The target is a lipocalin-like domain-containing protein from Cytophagales.

Target sequence: MKRFYLAIFISFALLSGCKDDEPGKEEVQVNNLSKTWSLGADGYVMVNSQDISYDYSEFSIRFSDAGGDKVYYVTNGHYAFPAAIDTWNFTDQNFEEVVRHVDGTVMETNVENNTLTIRFNIPQPSNGKLQGGFGDFEFYLTEYK

Starting antibody Fv, numbered sequentially along each chain: VH: EVKLVESEGGLVQPGSSMKFSCTASGFTFSNYWMAWVRQVPGKGLEWVANIYDNGGNADYLDSLKSRFIISRDNAKNILYLQMSSLKSEDTATYYCARLNPPFSFEYWGQGTTLTVSS VL: DIVMTQSQKFMSTSVGDRVSVTCKASQNIKDELAWYQQKPGQSPKALIYSADSRASGVPDRFTGSGSGTDFTLTINNVQSEDLAYFCQQFLRPRATFGGGTKLEIK

The predicted pose of the binder on its target:
Amino acid sequence: MKRFYLAIFISFALLSGCKDDEPGKEEVQVNNLSKTWSLGADGYVMVNSQDISYDYSEFSIRFSDAGGDKVYYVTNGHYAFPAAIDTWNFTDQNFEEVVRHVDGTVMETNVENNTLTIRFNIPQPSNGKLQGGFGDFEFYLTEYK
Amino acid sequence: EVKLVESEGGLVQPGSSMKFSCTASGFTFSNYWMAWVRQVPGKGLEWVANIYDNGGNADYLDSLKSRFIISRDNAKNILYLQMSSLKSEDTATYYCARLNPPFSFEYWGQGTTLTVSS
Amino acid sequence: DIVMTQSQKFMSTSVGDRVSVTCKASQNIKDELAWYQQKPGQSPKALIYSADSRASGVPDRFTGSGSGTDFTLTINNVQSEDLAYFCQQFLRPRATFGGGTKLEIK
Repeated sequence: MKRFYLAIFISFALLSGCKDDEPGKEEVQVNNLSKTWSLGADGYVMVNSQDISYDYSEFSIRFSDAGGDKVYYVTNGHYAFPAAIDTWNFTDQNFEEVVRHVDGTVMETNVENNTLTIRFNIPQPSNGKLQGGFGDFEFYLTEYK
Repeated sequence: EVKLVESEGGLVQPGSSMKFSCTASGFTFSNYWMAWVRQVPGKGLEWVANIYDNGGNADYLDSLKSRFIISRDNAKNILYLQMSSLKSEDTATYYCARLNPPFSFEYWGQGTTLTVSS
Repeated sequence: DIVMTQSQKFMSTSVGDRVSVTCKASQNIKDELAWYQQKPGQSPKALIYSADSRASGVPDRFTGSGSGTDFTLTINNVQSEDLAYFCQQFLRPRATFGGGTKLEIK
């Protein structure tokens, strides 16, 4: 990602490798995410390409940085979101991959207009304990207004 | 129709314990965070505690966390508030409330009054 | 903790007036603010969430505005039943409320 610098300062950054990220890109993506998202009329939840939306009918997630930290709040998250409140950070240069603190899961996010798609994998537990669903999750969400 | 009904209030002496319950209907109780909010007569609202939808975690007003315990029974659709070592400043109307996205209290019970006096 | 301040405890007004109730947060809460109305002997009723979105069934004479630290509930065409108004924030699941503003209708 790139930052606003004087041209001379940016040119000198060749010795440091990658240029700093542009400050506006991260802020834009944080703002795009920082809403309340629910299934609504058109949303769905899939695991391993199977529709499990019925179990998540009242699911919601709100991303926020209002308190200075990046936090999200989840209702009806079941196994897919084991923490109802968690911290998060971007892990990629496009600000589309979000790591959550509770289990280190990296979630691919895509915001388009008033929709959010979240994709991630939850591996099968190695101890054989059943904890609900595992596999490749896809949440397709709409903005709750 | 979402409905929240608190148990009957009471008059107790300082140092006593009391437990309120709140019976929920009209929604899938286990899908929602729940809260207790209180109102001292003639004054504003004060948040007491939240409990998450899974029932395993809770957050409290710092001054109350040593004496108050929020809990829930998702099989029975009941929210609880256990209060111990009650003081005169705990005198208030206590509201059961459901947290809705985006984390406001959209649904409230009718309230139940606790009076703590000698 | 976040302190929500409603500096005016009472406001005198008349039926039909336009009134603005203010609320100040002790730190930036972006748009994470709600407004409630309370009539005597009743539980609070949600009016506004996310600073400017009306809750279901709330008349459009109620308008929320503001972001960051300064928020306003505007009430157009004040009616004889308009009474107490509270703001509320929710950050890191801790809700805090303003002290409230009562409208005194003349």

Nothing here is measured: the structures and the effects on binding all come from a prediction model.

## Round 1: Heavy 52, light 91

What happens with heavy Y52F and light L91M? The pair is predicted to impair binding. Heavy Phe52 rests against the target's Ala84 and Ile85, as the tyrosine does, and light Met91 keeps target Gly67 while adding Ala66. These contacts don't explain the drop. The starting design remains the running best.

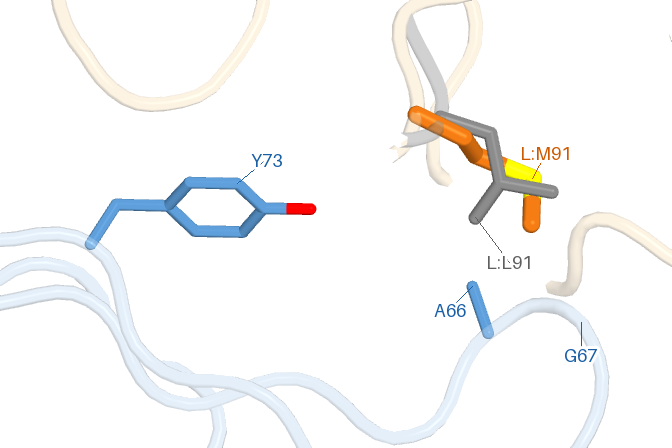
Light L91M near target Ala66, Gly67 and Tyr73, with the old side chain overlaid in gray, the new one orange and the target blue. The close-ups each come from a single predicted structure, whose polar contacts are dashed; the description keeps to bonds found in a majority of the models.

## Round 2: Across the light loops

How do light K30Y, S50Y and R92V fare together? They score far below the running best, and the model cannot place the antibody reliably. Light Ser50 has no steady contact to lose, but Lys30 and Arg92 form salt bridges with the target's Asp65 and Asp69. Removing both positive charges opposite this acidic loop is a plausible cause.

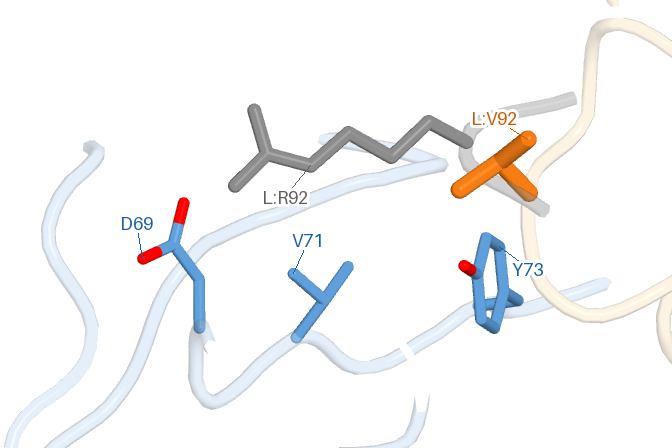
Light R92V, laid onto the earlier pose, near target Asp69, Val71 and Tyr73.

## Round 3: Tryptophan out, tryptophan in

What about heavy W33T with light N28W? This variant is predicted to bind worse. Heavy Trp33 lies across target Tyr73, Thr75, Ala84 and Ile85 and hydrogen-bonds to the Val74 backbone, whereas the small threonine makes no lasting contact. Light Trp28 settles against target Ala66, which the asparagine only grazes, but apparently cannot make up the difference.

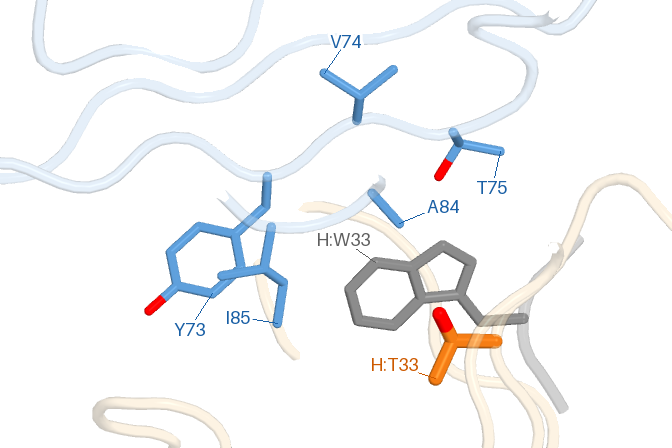
Heavy W33T beside target Tyr73, Val74, Thr75, Ala84 and Ile85.

## Round 4: A proline in CDR-H3

What does heavy P102A do alone? It is predicted to improve binding, and becomes part of the running best. The proline leans on target Tyr144, while alanine only brushes Tyr144 and Thr36. Heavy Trp33 also loses target Tyr73, and heavy Phe103 loses target Arg62. The contacts don't account for the gain, though removing the proline ring may let the loop sit more comfortably.

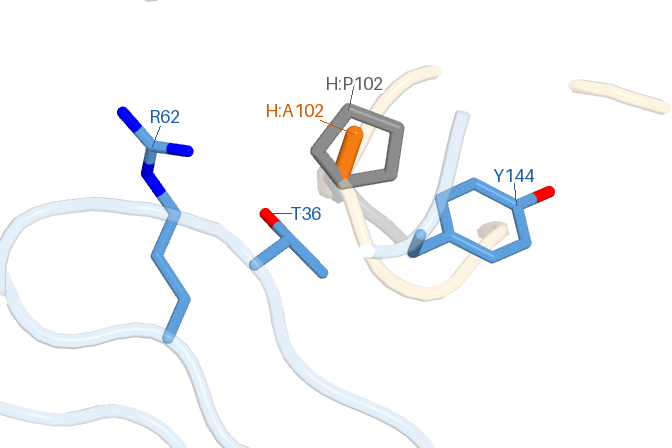
Heavy P102A with target Thr36, Arg62 and Tyr144.

## Round 5: The neighbouring proline

And heavy P101G together with light R92S? By the model, this design is less likely to bind. Glycine gives up the proline's fit against target Ser60 and Tyr144. Serine loses the arginine's contacts, which in the running best are with target Ala66, Val71 and Tyr73. The antibody shifts, and light Lys30 loses its salt bridge to target Asp65 while light Asp31 gains one to target Lys145. Either swap could be responsible.

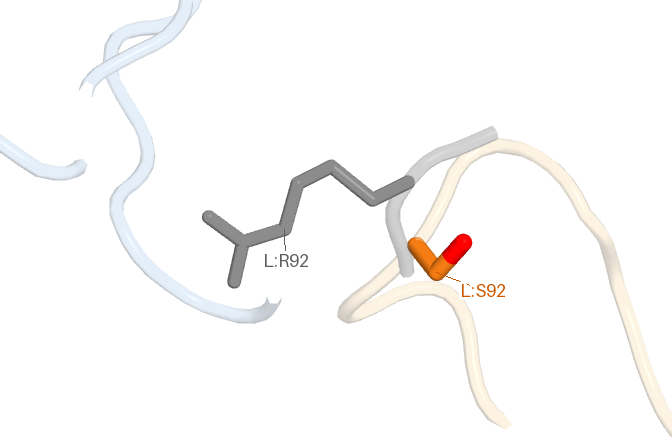
Light R92S, with the old binder laid onto the new pose and no target residue close enough to draw.

## Round 6: Heavy 31, light 29

How does the model treat heavy N31L plus light I29S? It predicts them to be strongly deleterious and finds no dependable pose. Heavy Asn31 touches target Glu58 and hydrogen-bonds to the Ser57 backbone, which a leucine side chain cannot do. Light Ile29 hardly reaches target Ala66, so any role it has may lie in supporting its own loop.

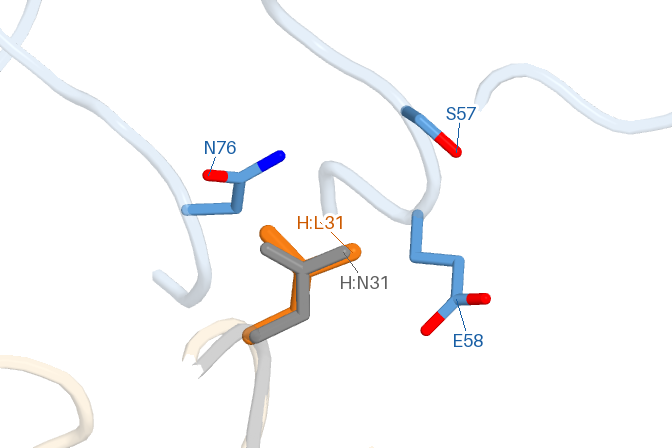
Heavy N31L, laid onto the earlier pose, near target Ser57, Glu58 and Asn76.

## Round 7: Lysine and tryptophan

What if the same positions take heavy N31K and light I29W? Predicted binding is again much worse, with the placement uncertain. Lysine might seem a natural partner for target Glu58, but there is no trustworthy structure to show such a pairing. This round and the previous one both replace heavy Asn31 and light Ile29, so their effects cannot be separated.

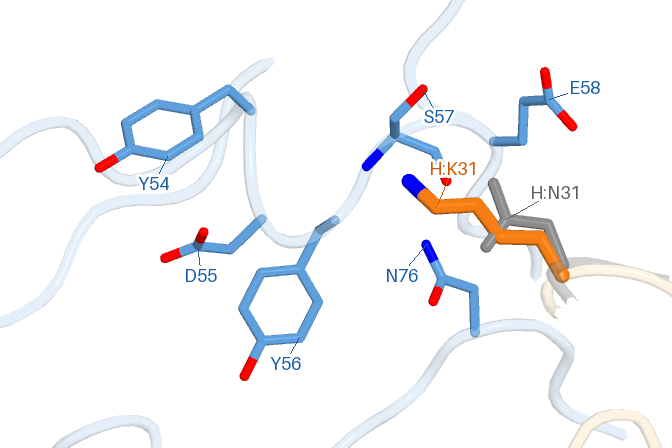
Heavy N31K, laid onto the earlier pose, near target Asp55, Ser57, Glu58 and Asn76.

## Round 8: Larger side chains

Where do heavy N31Y and A102V leave the design? They are predicted to be roughly neutral and are not kept. Heavy Tyr31 trades the hydrogen bond to target Ser57 for packing against Ser57, Glu58 and Asn76. Heavy Val102 fits more closely against target Thr36 and Tyr144, and its backbone bonds to Arg62. Heavy Asn31 thus looks replaceable, casting some suspicion on the earlier light Ile29 swaps.

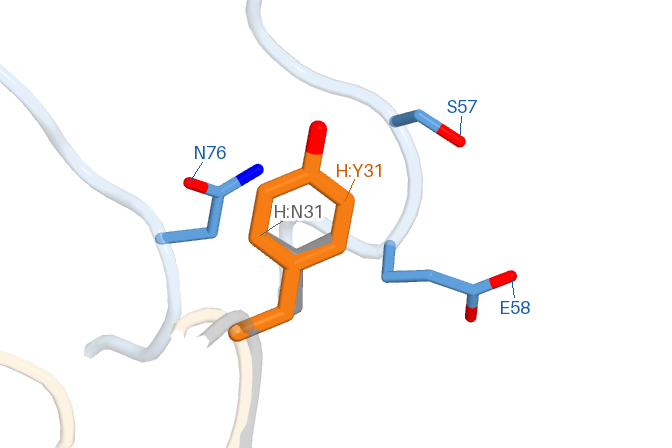
Heavy N31Y beside target Ser57, Glu58 and Asn76.

## Round 9: CDR-H2 and CDR-H3

What comes of combining heavy D53L, N100V and A102S? The variant is far less likely to bind, by the model, which settles on no clear arrangement. Heavy Asp53 sits against target Thr75 and hydrogen-bonds to the Asn76 backbone, while heavy Asn100 and Ala102 only skim the target. Losing the aspartate's bond is a reasonable suspect, but no variant isolates it.

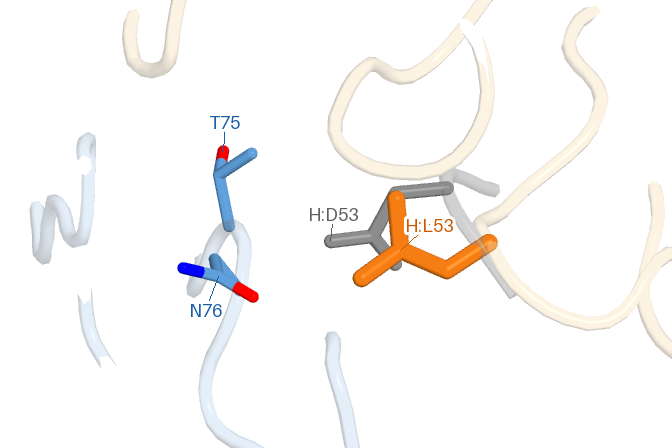
Heavy D53L, laid onto the earlier pose, near target Thr75 and Asn76.

## Round 10: A framework position

What is the effect of light Y49L? It scores below the running best. Light Tyr49 lies against the target's C-terminal Tyr144 and Lys145 and hydrogen-bonds to the Lys145 backbone. Leucine makes no steady contact, probably because it lacks both the reach and the hydroxyl. Other contacts go too, including the salt bridge from light Asp31 to target Arg62.

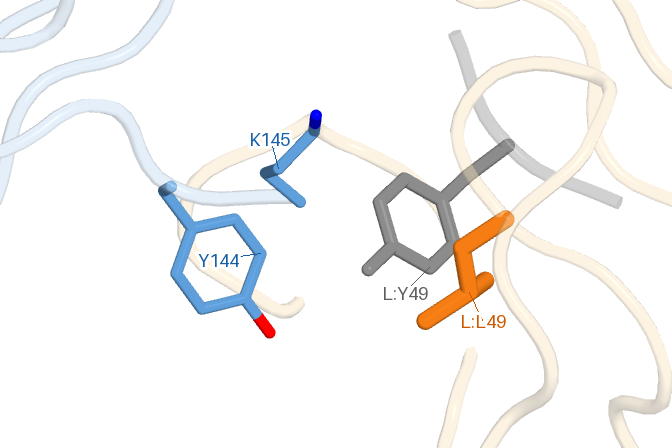
Light Y49L with target Tyr144 and Lys145.

## Round 11: A new pairing

How do heavy Y52F and P101G behave together? They are predicted to impair binding severely. Heavy Phe52 still meets target Ala84 and Ile85, but heavy Gly101 exchanges packing against target Ser60 and Tyr144 for a backbone bond to Thr36. Both designs with this glycine fall behind, suggesting that the proline's shape or stiffness matters, though neither tests it alone.

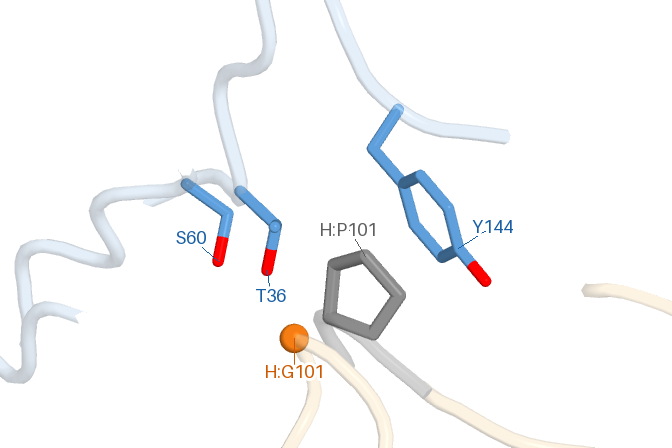
Heavy P101G with target Thr36, Ser60 and Tyr144.

## Round 12: Heavy 52, light 31

What follows from heavy Y52W and light D31T? Predicted binding is about unchanged, and the running best stands. Tryptophan extends the contact with target Ala84 and Ile85 to Ala83, while threonine drops the aspartate's salt bridge to target Arg62. That bridge may be dispensable, or offset by new contacts, including those of heavy Ala102 and Phe103 with the same arginine.

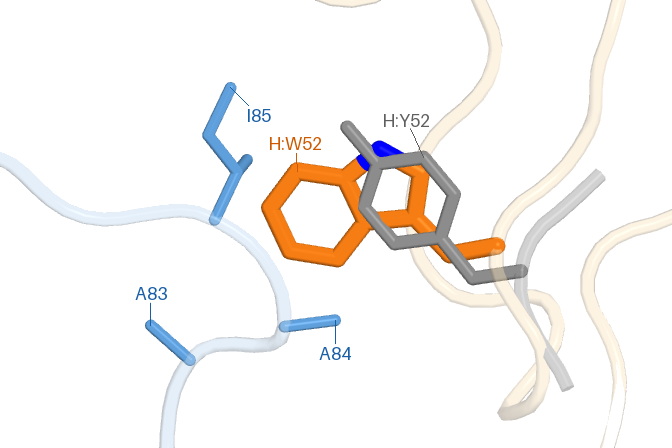
Heavy Y52W beside target Ala83, Ala84 and Ile85.

## Round 13: Histidine and lysine

How about heavy Y32H with light R92K? The pair is predicted to be beneficial, and both swaps join the running best. Histidine keeps the tyrosine's hydrogen bond to target Glu58 with less packing. Lysine gives up target Ala66 and Val71, retains the backbone bond to Tyr73 and forms a salt bridge with Asp69. That charge pairing may help, as may new contacts from light Pro93 to target Tyr73 and Ile85, but neither swap can claim the credit alone.

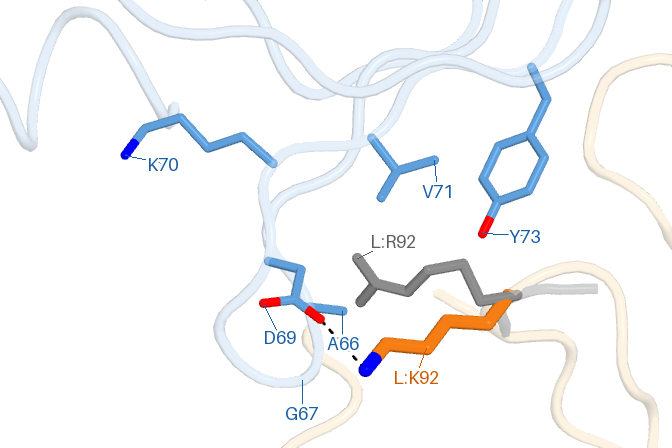
Light R92K among target Ala66, Asp69, Val71 and Tyr73.

## Round 14: The first loop of each chain

What do heavy T28N, light N28K and light E32F bring? This design is predicted to bind far worse. Light Phe32 still touches target Arg62 but cannot supply the glutamate's salt bridge to it, or the hydrogen bond to target Ser64. Light Lys28 loses a backbone bond to target Gly67, and light Lys30 parts from target Asp65. Heavy position 28 only grazes target Glu58 either way, so the disrupted light-chain network is the likelier cause.

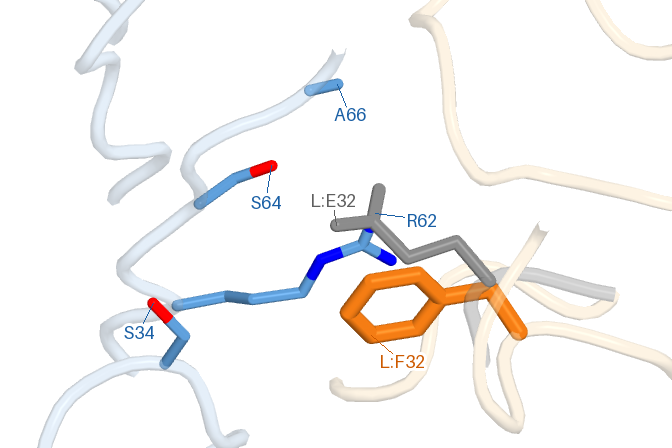
Light E32F with target Ser34, Arg62, Ser64 and Ala66.

## Round 15: Smaller side chains

What happens with heavy N31S, heavy Y52N and light P93G? The combination scores above the running best and replaces it. Heavy Ser31 stays against target Glu58, hydrogen-bonding to Asn76 instead of Ser57 and Glu58. Heavy Asn52 keeps target Ala84 but releases Ile85, and light Gly93 exchanges packing against target Tyr73 and Ile85 for a backbone bond to Tyr73.

Nearby, heavy Trp33 gains a hydrogen bond to target Thr75, and both it and heavy Asn57 pick up target Ala84. Together, the smaller residues may give their neighbours room to fit.

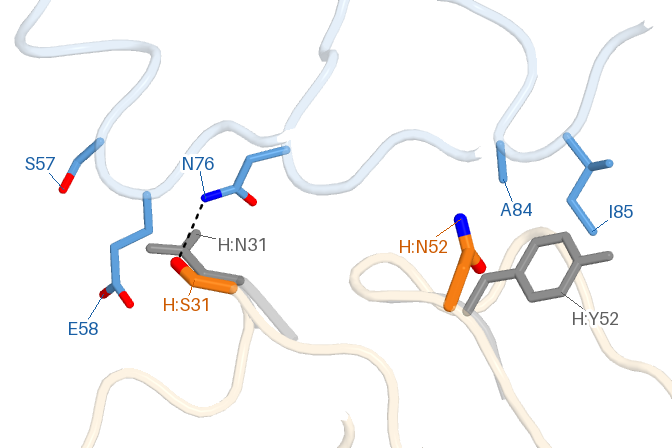
Heavy N31S and Y52N with target Ser57, Glu58, Asn76, Ala84 and Ile85.

## Round 16: Aromatic positions

How do heavy F103Y, light Y49L and light F90Y turn out? The model rates them strongly deleterious, and they are dropped. Both phenylalanines contact target Arg62 and Tyr73, whereas heavy Tyr103 keeps only the latter and light Tyr90 merely brushes the former. Light Leu49 again loses the target's C-terminus. That swap is unfavourable alone in round 10, so the cost of the added hydroxyls is unclear.

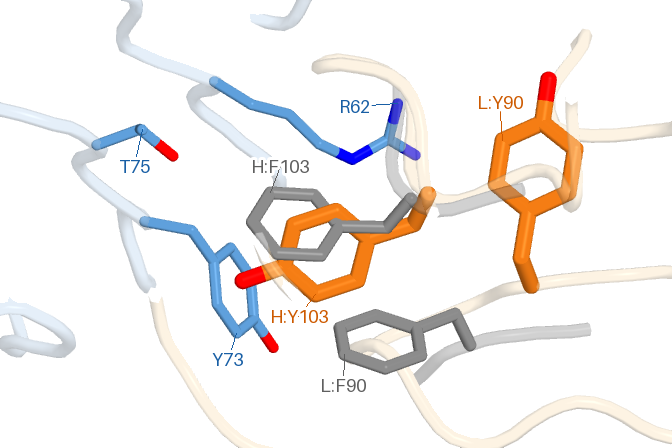
Heavy F103Y and light F90Y with target Arg62, Tyr73 and Thr75.

## What the target wants

The best design overall comes from round 15 and is predicted to bind far better than the start. It carries heavy N31S, Y32H, Y52N and P102A, with light R92K and P93G.

Final sequence: VH: EVKLVESEGGLVQPGSSMKFSCTASGFTFSSHWMAWVRQVPGKGLEWVANINDNGGNADYLDSLKSRFIISRDNAKNILYLQMSSLKSEDTATYYCARLNPAFSFEYWGQGTTLTVSS VL: DIVMTQSQKFMSTSVGDRVSVTCKASQNIKDELAWYQQKPGQSPKALIYSADSRASGVPDRFTGSGSGTDFTLTINNVQSEDLAYFCQQFLKGRATFGGGTKLEIK

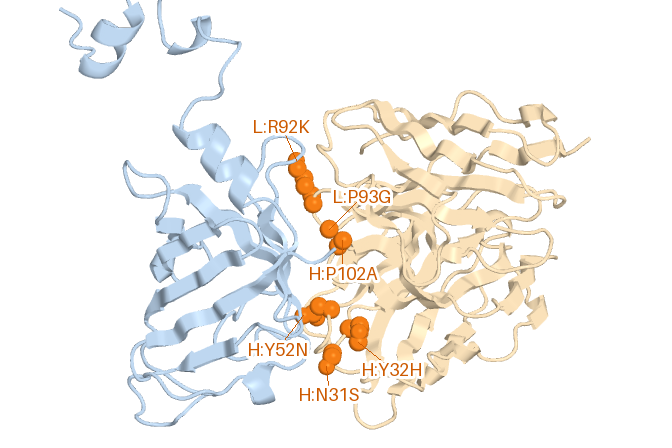
The final complex, with the target pale blue, the binder pale orange and side chains that differ from the start as orange spheres.

The predictions favour aromatic side chains at the main packing sites: heavy Trp33 over target Thr75, Ala84 and Ile85, heavy Phe103 and light Phe90 at target Arg62 and Tyr73, and light Tyr49 at the target's C-terminus. They also favour matched charges, with light Glu32 facing target Arg62, and light Lys30 and Lys92 facing target Asp65 and Asp69. Heavy His32 and Asp53 supply hydrogen bonds to target Glu58 and Asn76.

Small residues suit the model at heavy 102 and, as a group, at heavy 31, heavy 52 and light 93, while designs with extra bulk at those heavy positions show no predicted gain. The predictions argue against shrinking heavy Trp33 or light Tyr49, removing the matched charges, putting glycine at heavy 101, or replacing heavy Asp53 or light Ile29. Of these cautions, only the one about light Tyr49 rests on a swap tested alone.